Substitutions in a minibinder against the exodeoxyribonuclease VII small subunit

The target was the exodeoxyribonuclease VII small subunit, with the sequence: MNDKELSFKEGHDILKRNAELLESQESPDIDNLMKIVEESISAYKACKSRIEAVQQALDETFKE

The starting binder had the sequence: VLKKLSKKGRKIARKKARVIRTRARAAARNPRGLARVAASVLREVATTVYTALERLEEEEEEEEEEEEEELEIALVTAELALGAIYAFLISRSQ

Backbone model:
């Protein structure tokens, strides 16, 4: 099981699921909220990294 | 790498982050309220990253400048919003 690498799809799915989870919680506590947000920050970073990689690849294709 | 924000873009991003910070501060008294603010932020983040990738894959030169600025504003806003929510959670009221 390889949980160190997140794809864009995995990160995006996590963001959507965690938003729904936060919205549906009946009795949230701070520790649980913090875990969900931490996971979401990791998911965002994976998505951002993919966006930047795609942008850089496009820049290199056009600049050459 | 994303283009640097224009002065208008930076102003808009700071304004949006300030609103989110204010909402998070008000919600800190109530964990249910804080969860709702966080959910709203996460939905915005999910939409923003998806839209950003979609625009990069389909865009051409002629409208790039305005759309690139919108993309950068959205990404910076998303980062600031996530950071604000996280900082509030870390501080965990006394």
């Amino acid at each position: 099981m390889n949980d160190k690498e997140l794809s864009f799809k995995e990160g995006h799915d996590i963001l959507k699921r965690n938003a729904e989870l936060l919205e549906s919680q009946e009795s949230p506590d701070i520790d649980n909220l913090m875990k969900i947000v931490e996971e979401s920050i990791s998911a965002y970073k994976a998505c951002k990294s993919r966006i930047e990689a795609v942008q850089q690849a496009l820049d290199e294709t056009f600049k050459e | 790498v994303l283009k640097k924000l224009s002065k208008k873009g930076r102003k808009i991003a700071r304004k949006k982050a300030r609103v989110i910070r204010t909402r998070a501060r008000a919600a800190a008294r109530n964990p249910r309220g804080l969860a709702r603010v966080a959910a709203s932020v996460l939905r915005e983040v999910a939409t923003t990253v998806y839209t950003a990738l979609e625009r990069l894959e389909e865009e051409e030169e002629e409208e790039e400048e305005e759309e690139e600025e919108e993309l950068e504003i959205a990404l910076v806003t998303a980062e600031l919003a996530l950071g604000a929510i996280y900082a509030f959670l870390i501080s965990r009221s006394q």

All structures and binding effects described here are model predictions, not experimental findings.

The first step made Y50E and Y86R, and the predicted outcome for engagement of the target was no real change. Binder E50 lay against target H12, as the tyrosine had. Binder Y86 had covered target V37, E38 and I41 and hydrogen-bonded to E38. The arginine kept I41 and formed a salt bridge with E38, which may have offset losing V37. The starting design remained the reference.

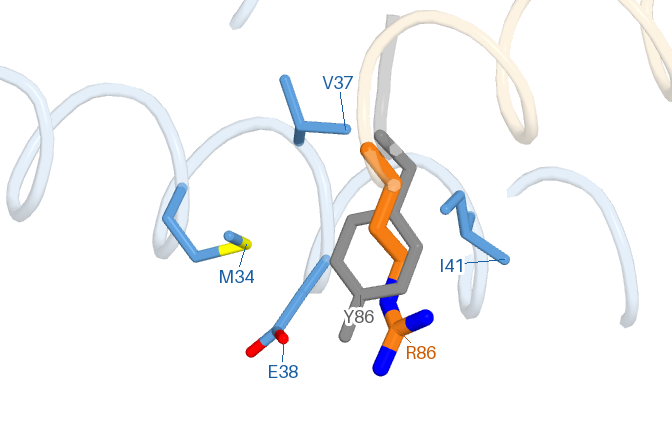
Y86R beside target M34, V37, E38 and I41, with the old side chain in gray, the new one in orange and target residues in blue. The close-ups each come from a single predicted structure, whose polar contacts are dashed; the text follows the consensus of the predictions, so the two can differ.

Against the reference, V45A, A52S, E69D and I85L were predicted to make a better binder. On the binder's second helix, A45 kept target Y44 but gave up L15, and S52 only grazed target I51. On the third helix, L85 settled against target V37, which the isoleucine had hardly reached, while position 69 stayed clear of the target. Closer nonpolar packing on V37 may have helped, though no substitution was tested alone. All four were carried forward as the new reference.

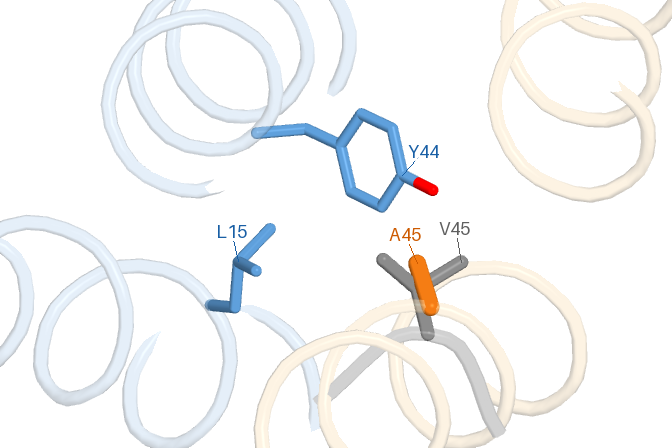
V45A beside target L15 and Y44.

R32H, L53K, L56F and L85S were expected to weaken binding greatly, and no reliable complex emerged. Binder R32 had only skirted the target, but L53 had packed against target F8 and V54, L56 against I51, V54, Q55 and L58, and L85 against V37. Putting charge, bulk and polarity into these largely hydrophobic contacts probably disrupted them. The reference was kept.

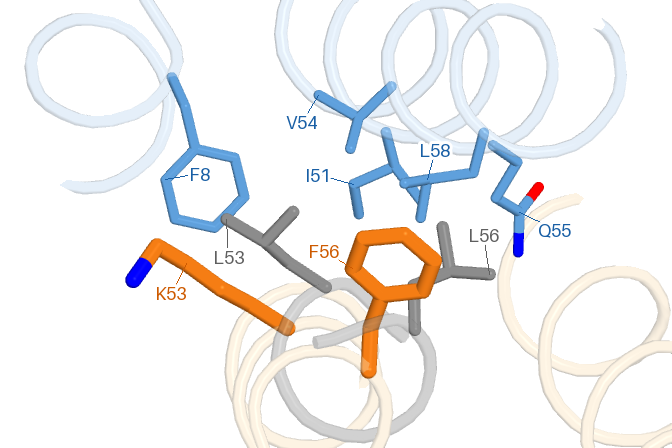
L56F and L53K beside target F8, I51, V54, Q55 and L58.

The next step examined K4Y, A39S and S93E, which diminished predicted binding and were not kept. Binder A39 had nestled against target L22 and E23. The serine hydrogen-bonded to the backbone of target A19 but lost L22. Binder E93 gained contact with target M34 while bringing a negative charge near D31, and position 4 made no lasting contact in either form. The lost packing or the repulsion could have been responsible.

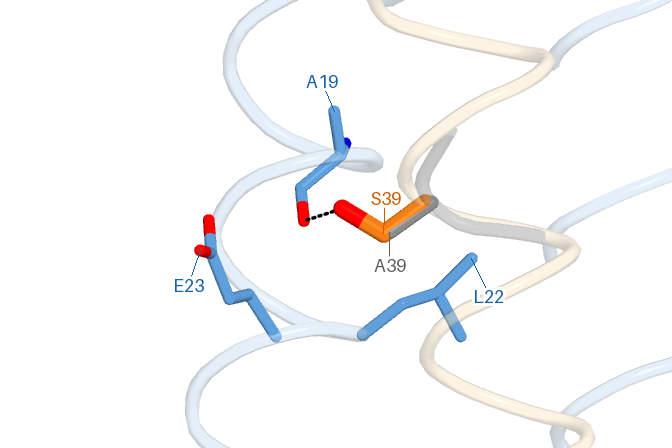
A39S beside target A19, L22 and E23.

According to the prediction, the variant with A39I, L53E, L71I and L75Q bound far worse than the reference, with no dependable placement on the target. Binder L71 had been marginal, but L75 had packed against target K48 and I51. Glutamine there and glutamate at 53 replaced nonpolar surface with polar groups, and isoleucine may have crowded the space that binder A39 filled beside target L22. The set was dropped.

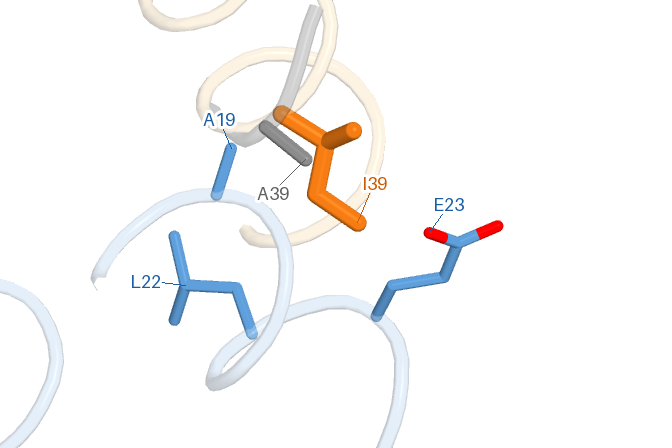
A39I beside target A19, L22 and E23.

For Y50E, E63L and E79Q, the computed outcome was an improvement. Binder position 50 still met target H12, and loop position 63 had no stable contact before or after. Binder Q79 stayed on target Y44 but lost the salt bridge that glutamate had made with K48. These contacts did not explain the gain. The variant became the reference.

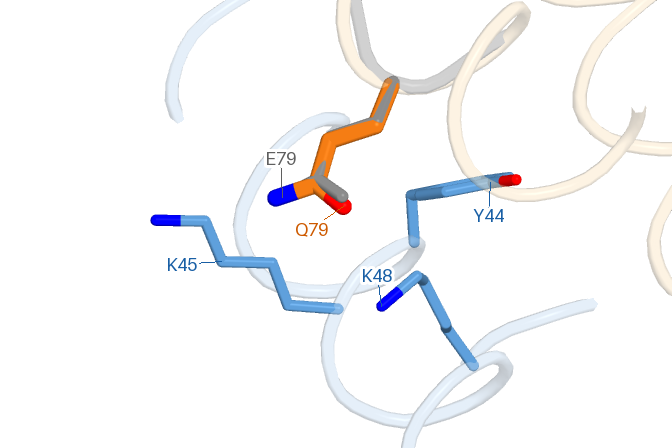
E79Q beside target Y44, K45 and K48.

Compared with that reference, A17V and E68K were predicted to give a stronger binder. Position 17, in the binder's first helix, stayed away from the target. Binder E68 had sat close to the similarly charged target D59, and the lysine turned that repulsion into a salt bridge. This was the likelier source of the gain, although an indirect effect of V17 could not be excluded. Both were carried into the new reference.

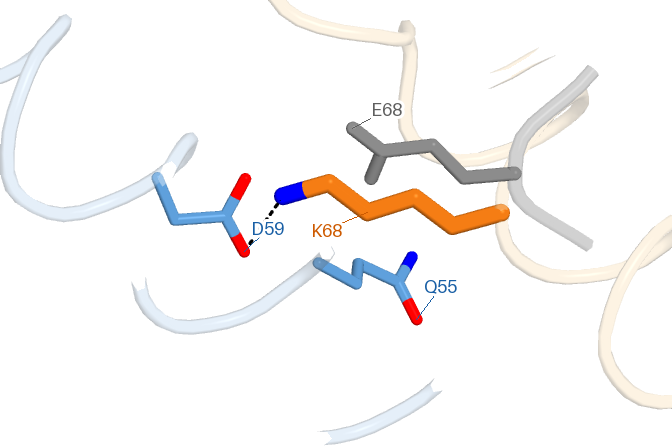
E68K beside target Q55 and D59.

E64S, E72R and Y86R were expected to leave binding much as it was. Binder position 64 remained off the interface, and R72 removed a like-charge approach to target E52 without forming a lasting contact. Binder R86 again paired with target E38 and kept I41, giving up the tyrosine's packing on M34 and V37. The exchange appeared roughly even, and the reference stood.

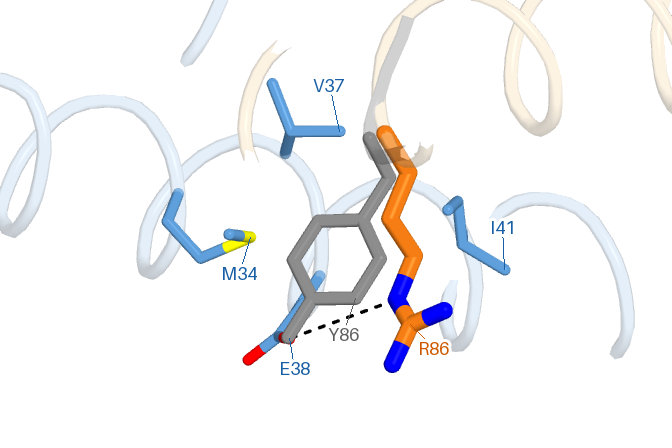
Y86R beside target M34, V37, E38 and I41.

P31R, L42K and L63Q came next and sharply reduced predicted binding, leaving no trustworthy model of the complex. Binder P31 had rested on target P28, and L63 had only brushed Q55. Binder L42 had been tucked against target N18, A19 and S40, where a lysine would probably have had to bury its charge. Losing the proline may also have mattered. None was retained.

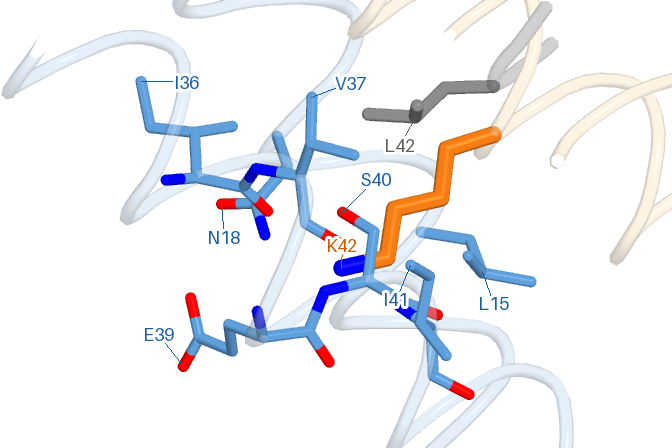
L42K, with the variant laid onto the earlier design's pose, beside target L15, N18, I36, V37, E39, S40 and I41.

In the model, the L42I and Q79E variant bound about as well as the reference, which was kept. Binder I42 held target A19 and S40 and traded N18 for L15, suggesting that the site accepted another hydrophobic side chain of the same size. Binder E79 stayed on target Y44 and restored the salt bridge to K48, with no evident net benefit.

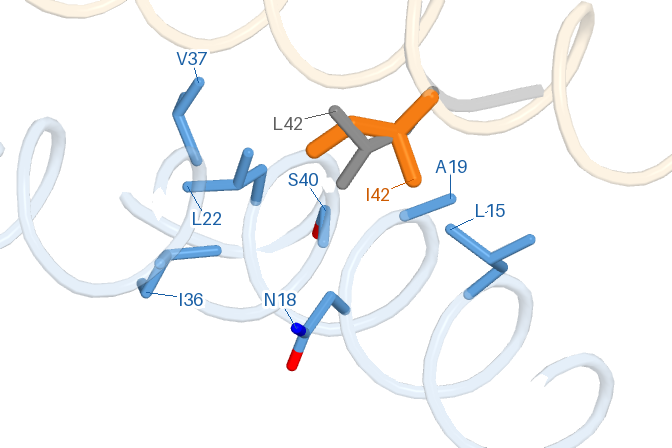
L42I beside target L15, N18, A19, L22, I36, V37 and S40.

The predicted result of K4Q and L89V was a large loss. Binder Q4 removed a like-charge approach to target K48, which ought to have been harmless. Binder L89 had spanned target L33, M34 and V37, whereas the shorter valine met I30 and L33. Nearby, binder L34 lost target L33 and binder A35 lost target P28. The leucine's reach may have been needed to seat this end of the interface, and the pair was discarded.

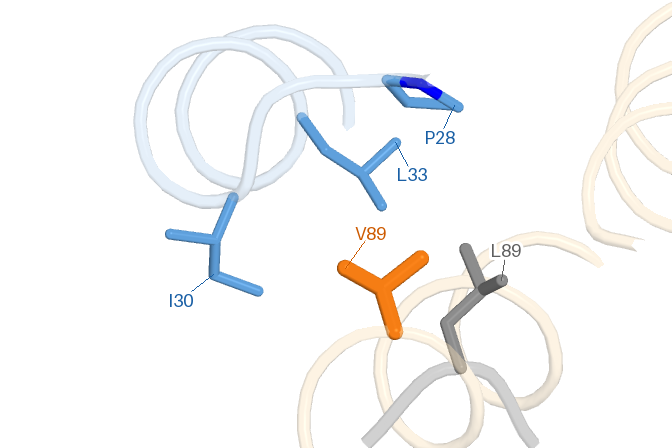
L89V, with the old binder laid onto the new pose, beside target P28, I30 and L33.

I20V, S52A and Q79E were predicted to leave the binder essentially unchanged in strength. Binder position 20 was outside the interface, and A52 lay against target I51 as the serine now did in the reference. Binder E79 once more bridged to target K48 without a net gain, so that charge pair seemed optional. The reference did not change.

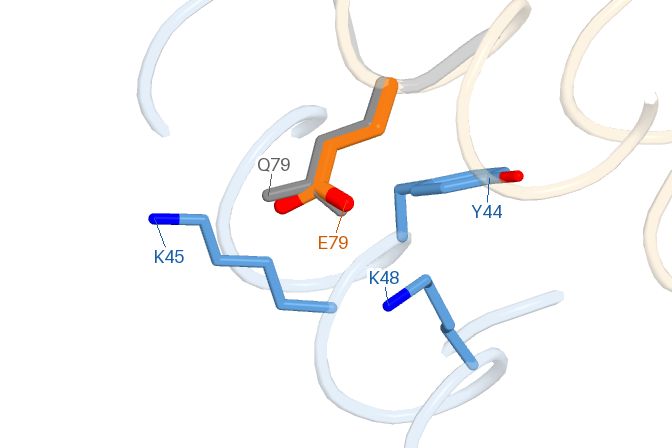
Q79E beside target Y44, K45 and K48.

E61R, E62D and A78L were expected to have little effect on binding. In the binder's loop, position 61 still just grazed target F62, and D62 kept the glutamate's contact with that ring while coming near the negative target D59. Binder L78 met target Y44 as the alanine had, so the extra bulk apparently added little. These were not carried forward.

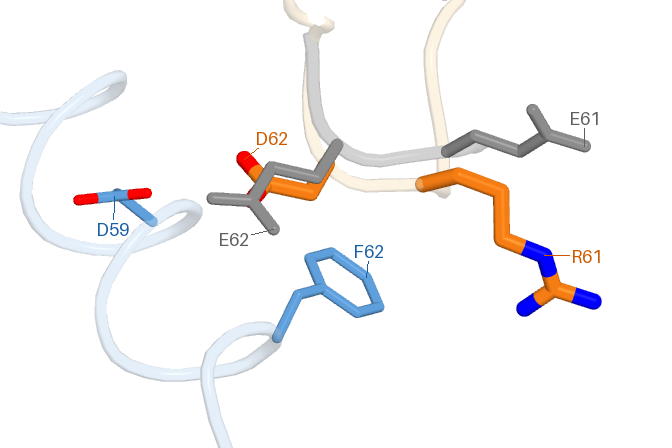
E62D and E61R beside target D59 and F62.

The following step tested A39Y, L56Y, E62F and Q79W, and modelled binding fell steeply as the binder shifted position. Binder Y39 kept target E23 but lost A19 and L22. Binder Y56 lost target I51 and scarcely reached V54 and Q55, and the new phenylalanine at binder position 62 left the target. Binder W79 added target I41 and K45 to its contact with Y44. The rings plausibly pushed closely fitted helices out of register, and the reference was retained.

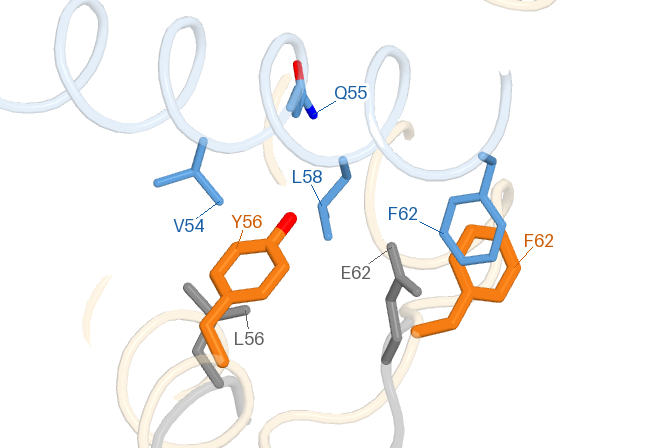
L56Y and E62F, with the old binder laid onto the new pose, beside target V54, Q55, L58 and F62.

By the prediction, the A38M and L56Q variant bound less well than the reference and was set aside. Binder M38 packed against target L22, L33 and V37, where alanine had made little contact, but binder A35 lost target P28 and binder L85 lost target V37. Binder Q56 kept target V54 and hydrogen-bonded to Q55 while releasing I51. The new contacts seemingly failed to repay the displaced packing.

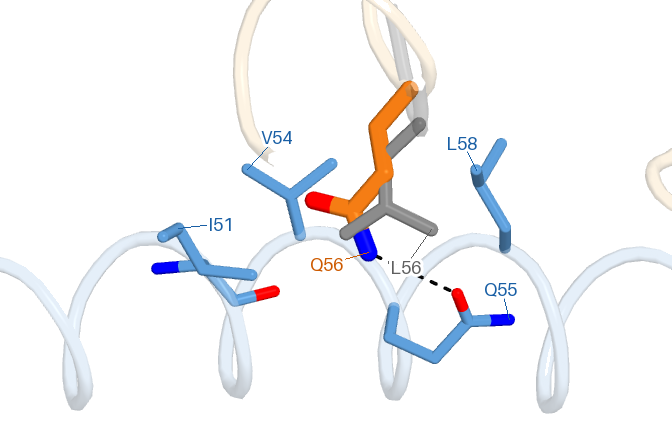
L56Q beside target I51, V54, Q55 and L58.

With E50T, L75V, Q79I and Y86F, the computed outcome was a severe loss, and no credible binding arrangement was found. Binder E50 had touched target H12, L75 and Q79 had met target Y44, and Y86 had covered target M34, V37, E38 and I41. Phenylalanine removed only a hydroxyl, but the other three substitutions put beta-branched residues into helices, which may have strained them or left gaps. The cause could not be isolated, and none was kept.

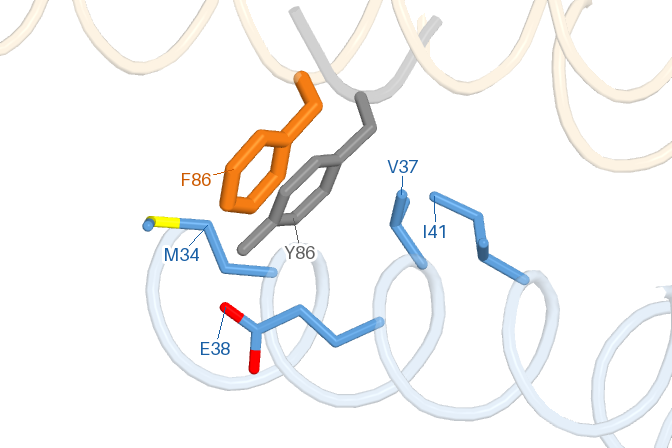
Y86F beside target M34, V37, E38 and I41.

The best design was the reference reached with A17V and E68K, which also carried V45A, Y50E, A52S, E63L, E69D, E79Q and I85L. It was predicted to bind far better than the starting design, through a confidently modelled interface. Its sequence was: VLKKLSKKGRKIARKKVRVIRTRARAAARNPRGLARVAASVLREAATTVETSLERLEEEEEELEEEEKDELEIALVTAQLALGALYAFLISRSQ

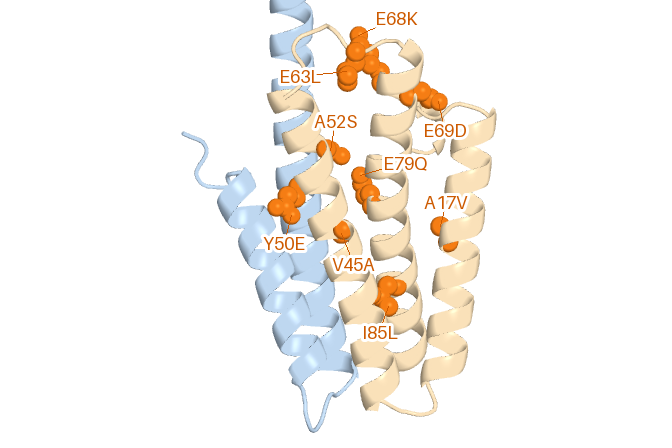
The whole final complex, with the target in pale blue, the binder in pale orange and side chains that differ from the start as orange spheres.

The predictions favored a mainly aliphatic face on the binder's second and third helices. Binder V49, L53 and L56 covered the target patch formed by F8, I51 and V54, binder L75 and L82 flanked target Y44, and binder L85 and L89 met the patch around target V37. Binder position 39 suited a small alanine, and position 42 took leucine or isoleucine. At the edges, the favored design paired binder K68 with target D59, R43 with E23, and R32 with E26. There was latitude for glutamate or glutamine at binder position 79, and tyrosine or arginine at 86.

Since substitutions came in groups, these preferences were inferences. The predictions argued against charge at binder positions 42 and 53, larger residues at 39, aromatic or polar replacements at 56, and giving up the leucines at 75, 85 and 89.